# Minibinder variants against a Nitratifractor PH domain-containing protein

Target sequence: MIRRLKDKTLSRGLALALNSRIEKYGRILDLQLDSRNKRLELELLLNGETDPLQVQIENYEVREEAGHWYLLAKELKSSREWIDTLAREYLSQRPLEIPERYARMLKMVI

Starting binder: SDLEEMKEMLRVFADDPAVQEEARRNGHVVFGEATAQELEERWRASGDDSEEEFERINEEVFTEFERAVLN

A model of the two together, with the target as the first chain:
Amino acid sequence: MIRRLKDKTLSRGLALALNSRIEKYGRILDLQLDSRNKRLELELLLNGETDPLQVQIENYEVREEAGHWYLLAKELKSSREWIDTLAREYLSQRPLEIPERYARMLKMVI
Amino acid sequence: SDLEEMKEMLRVFADDPAVQEEARRNGHVVFGEATAQELEERWRASGDDSEEEFERINEEVFTEFERAVLN
């Protein structure tokens, strides 16, 4: 039960942090973290579109390399299959860099 | 512990000005030191270490803070 509350708190905070940083591309309408199963589900409305994109990220990992911290998505699925393929190839070549304090927090809670 | 992890998460988000700005923009309670302090105070006062009691206290604190911001 406390893990679910922790997941809710983290989900709310992450949505706020991401939305403040991605407004040029879109807006997260909903974000739900399942830290036990390392699953992240989000609903993303891309700028200029009317139908939200459903995204599921599984088996995410936080990795440190040369003093930089990264979030890796081992499995990504979306409601649009061509986006799945593009995102999977892009993310495998360019892991998402995250601030150290967020990386350390995520490693502590997951 | 999960409680200590929650307090740390709240502090990290509270220390991020972008998170505070976005929360204000959406009319949400700024989660941070005040919320973490209130959770700790109520948790300590209850003396009950169960997940059910923690969930109850957490919902109370977040609801009260949201209500205060919106009213």

All structures and binding outcomes below were predicted computationally, and none was measured.

## Variant 1

F to Y at position 13 and N to W at position 26 decreased predicted affinity. Binder F13 had nestled against target L10, G13, L14, Y102 and M105, while binder N26 hydrogen-bonded to target R27. No reliable pose emerged. A hydroxyl may have suited that largely nonpolar patch poorly, though the bulky tryptophan could also have been responsible.

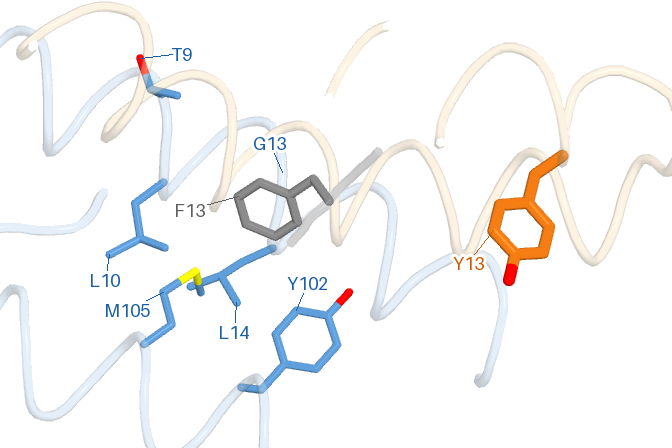
F to Y at position 13 on the earlier pose, near target G13 and Y102, with the old side chain gray, the new orange and target residues blue. Each close-up shows one of several predicted models, with close polar atoms joined by dashes; some don't hold up in repeat predictions, and the text doesn't count them.

## Variant 2

F to L at position 13 with E to A at position 22 was predicted to strengthen binding greatly. Leucine kept target G13, Y102 and M105 but lost L10 and L14. Alanine gave up a salt bridge to target R27 and only grazed S20. Elsewhere, binder A18 reached target R21 and binder F62 reached target G13, so the binder may have settled more favorably. This became the running best.

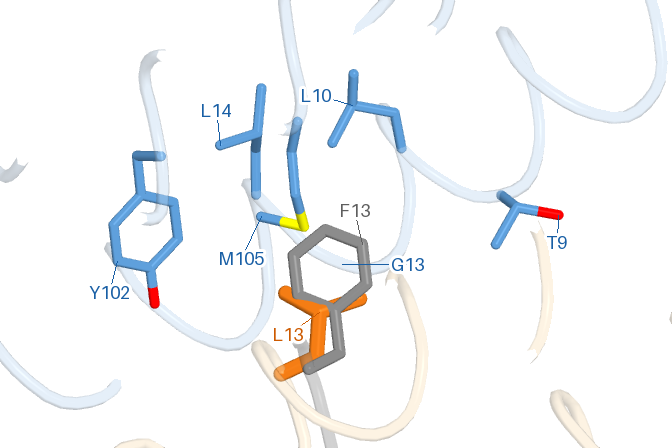
F to L at position 13, near target G13, Y102 and M105.

## Variant 3

With D to L at position 2, A to Q at position 18 and V to A at position 19, predicted affinity fell sharply. The original residues had touched target M1, S20/R21 and A17, respectively. Shortening V19 may have removed useful packing, but the uncertain pose left the cause open.

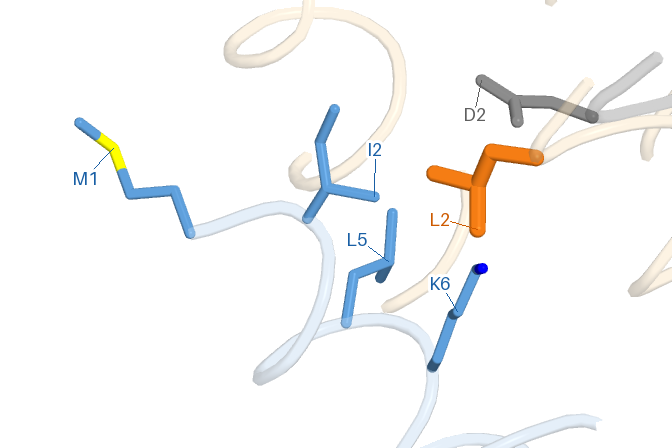
D to L at position 2, near target M1 and I2.

## Variant 4

M to F at position 6 and L to F at position 13 were predicted to diminish binding severely, and gave no dependable pose. Binder M6 had lain against target L5 and T9, where a rigid ring might have fitted worse than flexible methionine. Phenylalanine at 13 had already been accommodated in the starting design.

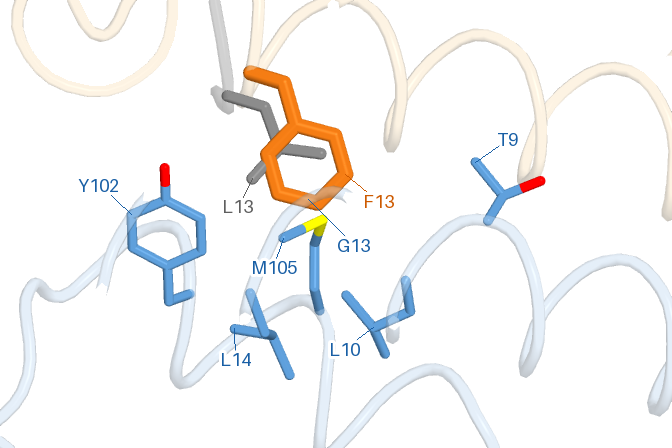
L to F at position 13, near target L10, G13 and Y102.

## Variant 5

L to N at position 13 plus F to R at position 54 greatly decreased predicted affinity. Both replaced hydrophobic packing with polar groups: binder L13 had covered target G13, Y102 and M105, and binder F54, in helix 4, had covered target L5. The complex could not be modelled convincingly.

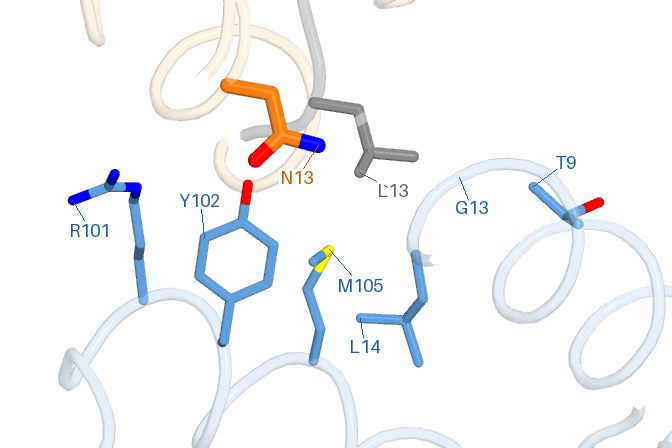
L to N at position 13 on the earlier pose, near target Y102 and M105.

## Variant 6

D to P at position 16, E to R at position 55 and F to L at position 62 were predicted to weaken binding substantially, leaving the pose unresolved. Proline could not reproduce the loop aspartate's salt bridges to target R21 and R101 or its hydrogen bond to Y102. Binder E55 had touched target I2 and L5, and binder F62 had spanned target T9, R12, G13 and L16.

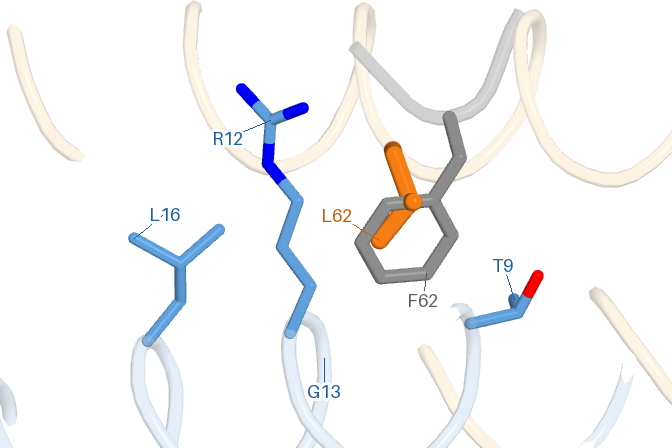
F to L at position 62, near target T9, R12, G13 and L16.

## Variant 7

After N to S at position 58 and E to R at position 59, predicted affinity dropped steeply. Both new helix 4 residues merely brushed target L5, against which binder N58 had rested. The salt bridge from binder E59 to target K8 vanished, and positive charge near that lysine was plausibly unfavorable.

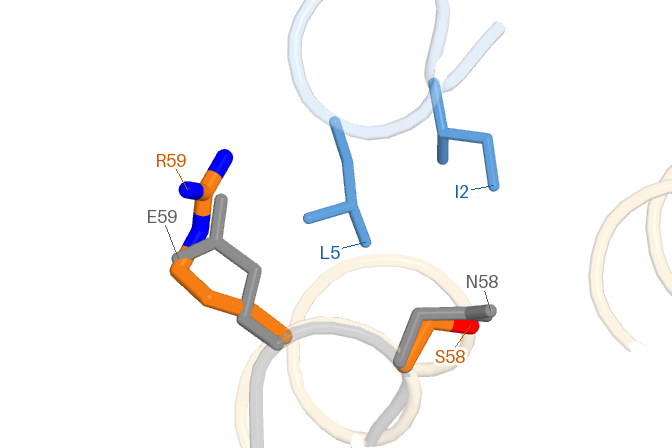
N to S at position 58 and E to R at position 59, with the old binder on the new pose near target I2 and L5.

## Variant 8

L to F at position 13, A to Y at position 18 and L to Y at position 70 were predicted to boost binding greatly. Phenylalanine recovered target L10 and L14. Binder Y18 lay against target S20 and R21, as alanine had. Near the binder's C terminus, Y70 kept contact with target L16, hydrogen-bonded to its backbone and reached N19. Broader aromatic coverage probably helped, though no substitution was isolated. All three were carried forward as the running best.

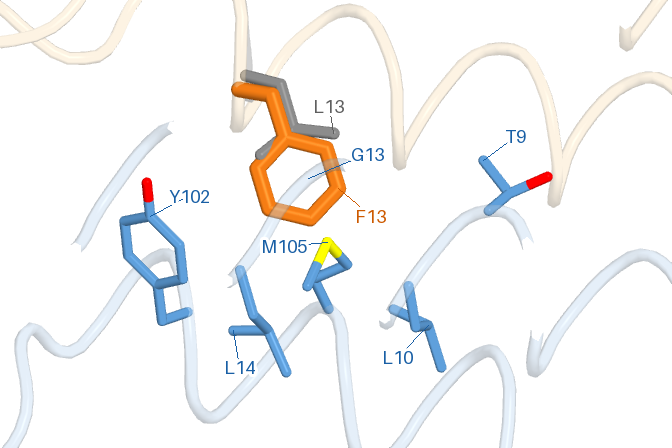
L to F at position 13, near target L10, L14 and M105.

## Variant 9

F to L at position 13 with Y to E at position 70 caused a large decrease in predicted affinity. Leucine retained only target G13 and M105. Glutamate lost the backbone hydrogen bond and scarcely reached target L16 and N19. Since leucine at 13 had featured in an earlier gain, its effect may have depended on the surrounding design.

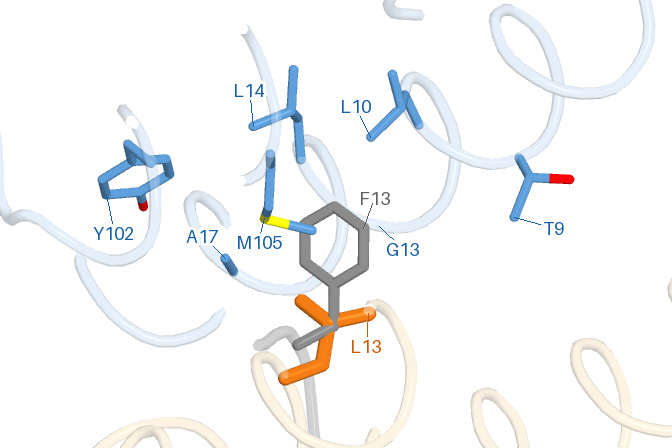
F to L at position 13, near target G13, L14 and M105.

## Variant 10

Y to E at position 18 and F to I at position 62 were predicted to weaken binding. Glutamate touched target R21 without forming a salt bridge and lost S20. Isoleucine kept target T9 and R12 but lost G13, perhaps because a flat ring better covered the surface exposed by glycine.

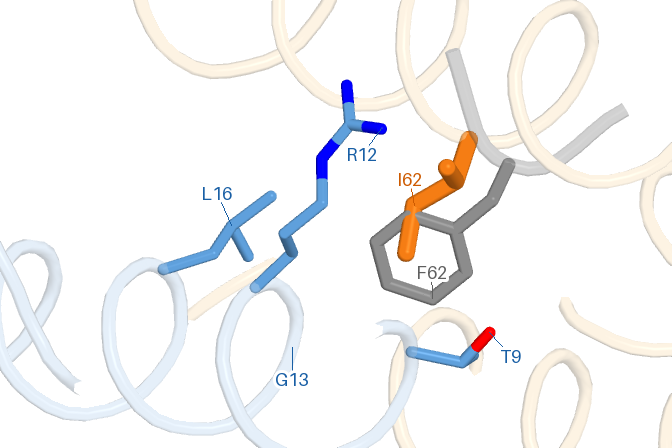
F to I at position 62, near target T9, R12 and G13.

## Variant 11

Predicted affinity decreased markedly with D to N at position 16 and E to H at position 55. Asparagine preserved the hydrogen bond to target Y102 but lost the salt bridge to R21. Histidine kept target L5 and added M1. The missing negative charge at 16 seemed the likelier cause.

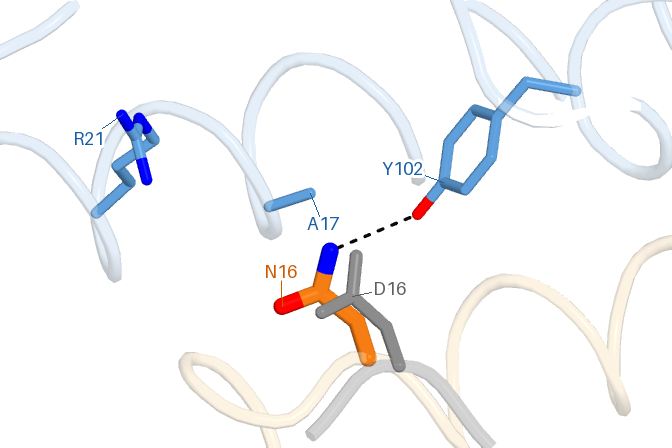
D to N at position 16, near target R21 and Y102.

## Variant 12

E to G at position 59 and E to Q at position 66 were predicted to diminish binding greatly. The salt bridges to target K8 and R12 both disappeared, although glutamine still touched target L16. This basic face appeared to favor acids, and glycine may also have destabilized binder helix 4.

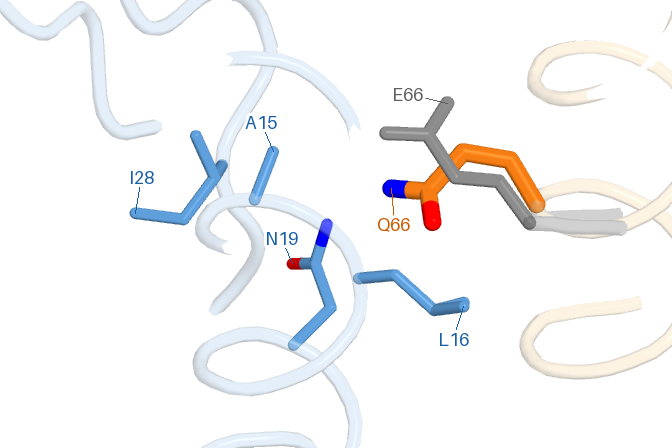
E to Q at position 66, with the old binder on the new pose near target L16 and N19.

## Variant 13

F to W at position 13, F to Q at position 62 and E to Y at position 66 lowered predicted affinity sharply. Tryptophan kept phenylalanine's partners and hydrogen-bonded to the target T9 backbone. Glutamine hydrogen-bonded to target T9 and R12 but left G13, while tyrosine lost the salt bridge to R12. The new hydrogen bonds apparently did not compensate.

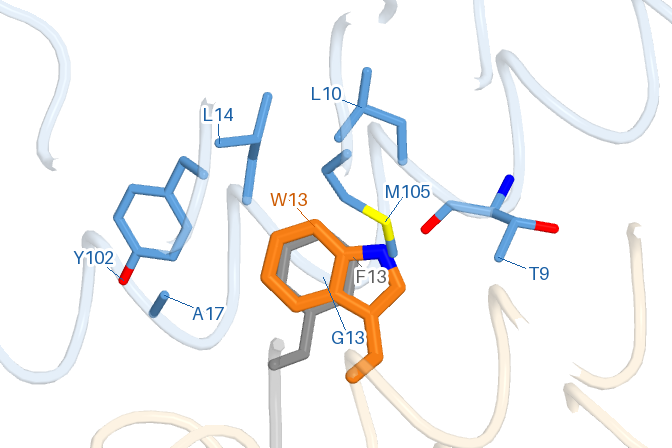
F to W at position 13, near target T9, G13 and Y102.

## Variant 14

F to Q at position 13 with Y to E at position 18 was predicted to weaken binding greatly. Glutamine left the hydrophobic patch and touched only target T9, while glutamate just skimmed target L16 and S20. The loss exceeded that of variant 10, which shared E18, suggesting that nonpolar packing at 13 mattered.

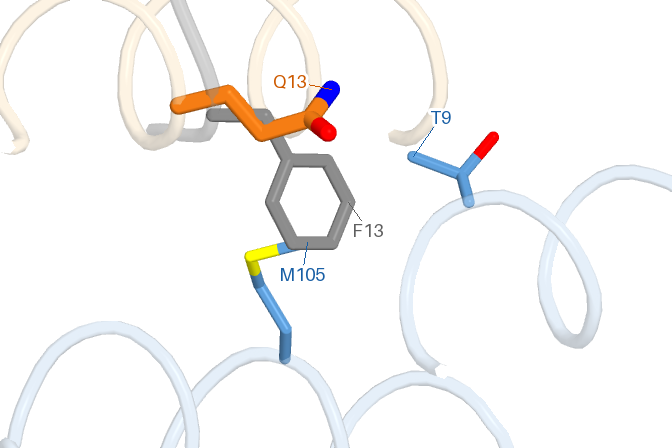
F to Q at position 13, with the old binder on the new pose near target T9 and M105.

## Variant 15

E to F at position 5, F to D at position 13 and V to A at position 69 decreased predicted affinity steeply, with no trustworthy pose. The substitutions removed an acid paired with target K6, put charge at the hydrophobic patch and trimmed a side chain facing target L16. Burying aspartate would probably have been costly.

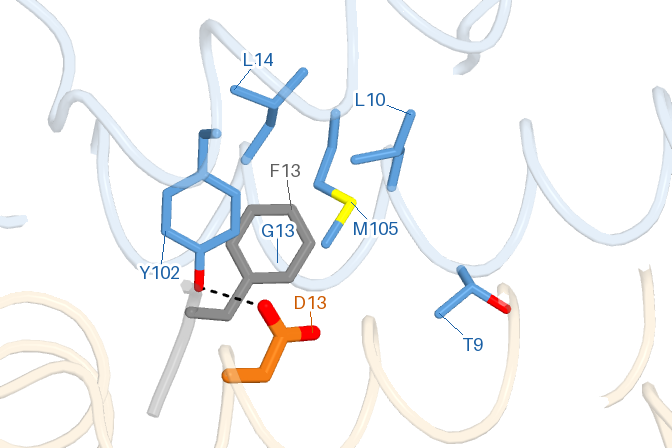
F to D at position 13, near target L10, L14 and M105.

## Variant 16

F to W at position 13 and D to Q at position 16 were predicted to diminish binding severely. The pose was too uncertain to assign contacts. Neutral glutamine could not replace the salt bridge to target R21, and tryptophan may have been too large for the site phenylalanine had occupied.

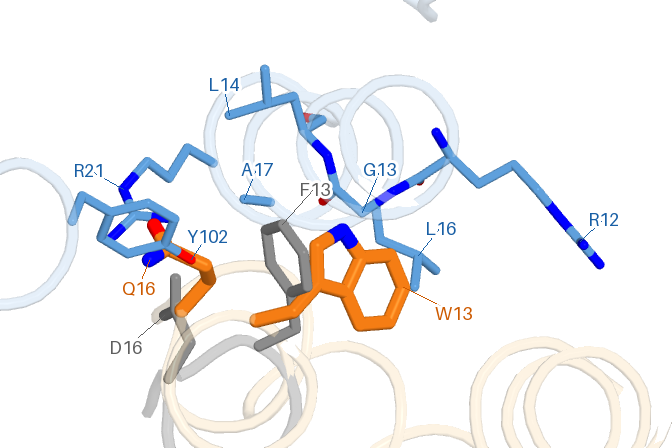
F to W at position 13 and D to Q at position 16 on the earlier pose, near target G13, R21 and Y102.

## Variant 17

With M to V at position 6, E to I at position 8 and F to Y at position 65, predicted affinity fell substantially. Valine lost target L5 and hardly reached T9. Neither isoleucine nor tyrosine held a stable contact, whereas binder E8 had touched target M108 and binder F65 target L16. Packing thus thinned on both helices 1 and 4.

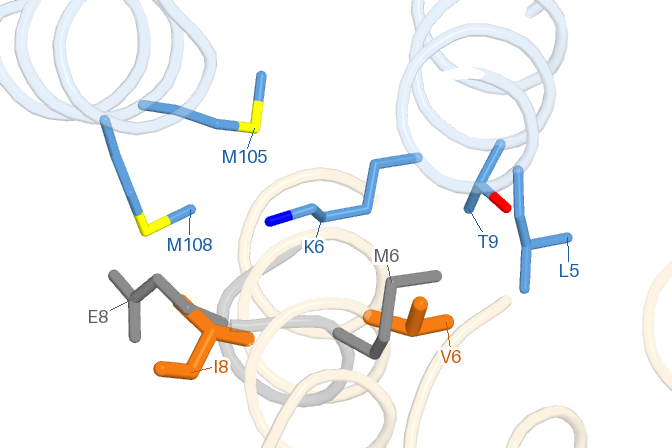
M to V at position 6 and E to I at position 8, near target L5, T9 and M108.

## Variant 18

M to Y at position 9 and E to I at position 51 were predicted to weaken binding considerably. Tyrosine kept target K6, T9, L10 and M105, exchanging V109 for M108, and isoleucine still touched target M1. These modest contact changes did not explain the loss.

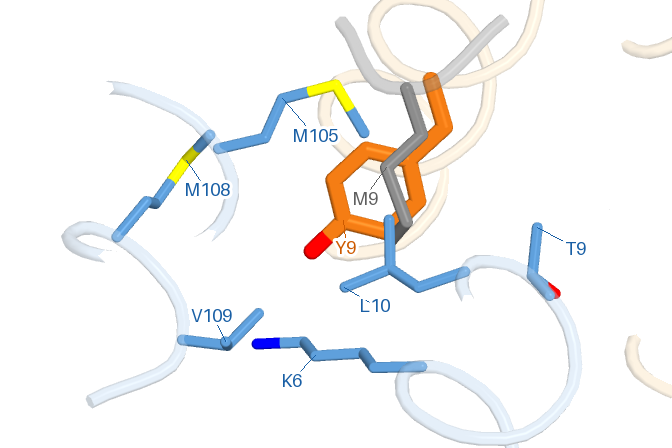
M to Y at position 9, near target L10, M105, M108 and V109.

## What the predictions favor

Variant 8 was best overall, with far higher predicted affinity than the start and a confidently modelled interface. It carried E to A at position 22, A to Y at position 18 and L to Y at position 70, with F13 restored.

Final binder: SDLEEMKEMLRVFADDPYVQEAARRNGHVVFGEATAQELEERWRASGDDSEEEFERINEEVFTEFERAVYN

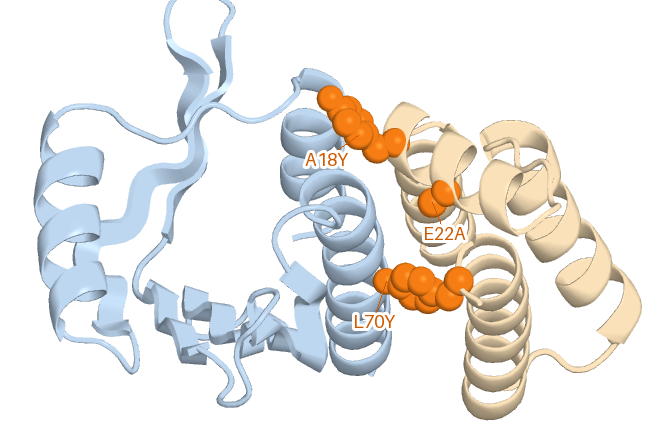
The final complex, with the target pale blue, the binder pale orange and side chains differing from the start as orange spheres.

Substitutions always came in groups, so preferences at single positions remained inferences. The predictions favored a hydrophobic core: binder F13 over the target's L10, G13, L14, Y102 and M105 patch, flanked by methionines at 6 and 9, with binder F54, F62, F65 and V69 along the target helix from L5 to L16. Around this core, they favored acids at binder positions 16, 59 and 66, paired with target R21, K8 and R12. At the edge, they favored binder tyrosines at 18, against target S20 and R21, and at 70, hydrogen-bonded to the target L16 backbone.

The changes to avoid, on these predictions, were polar residues or tryptophan at 13, neutralizing or reversing those acids, and giving up the ring at 62 or either edge tyrosine.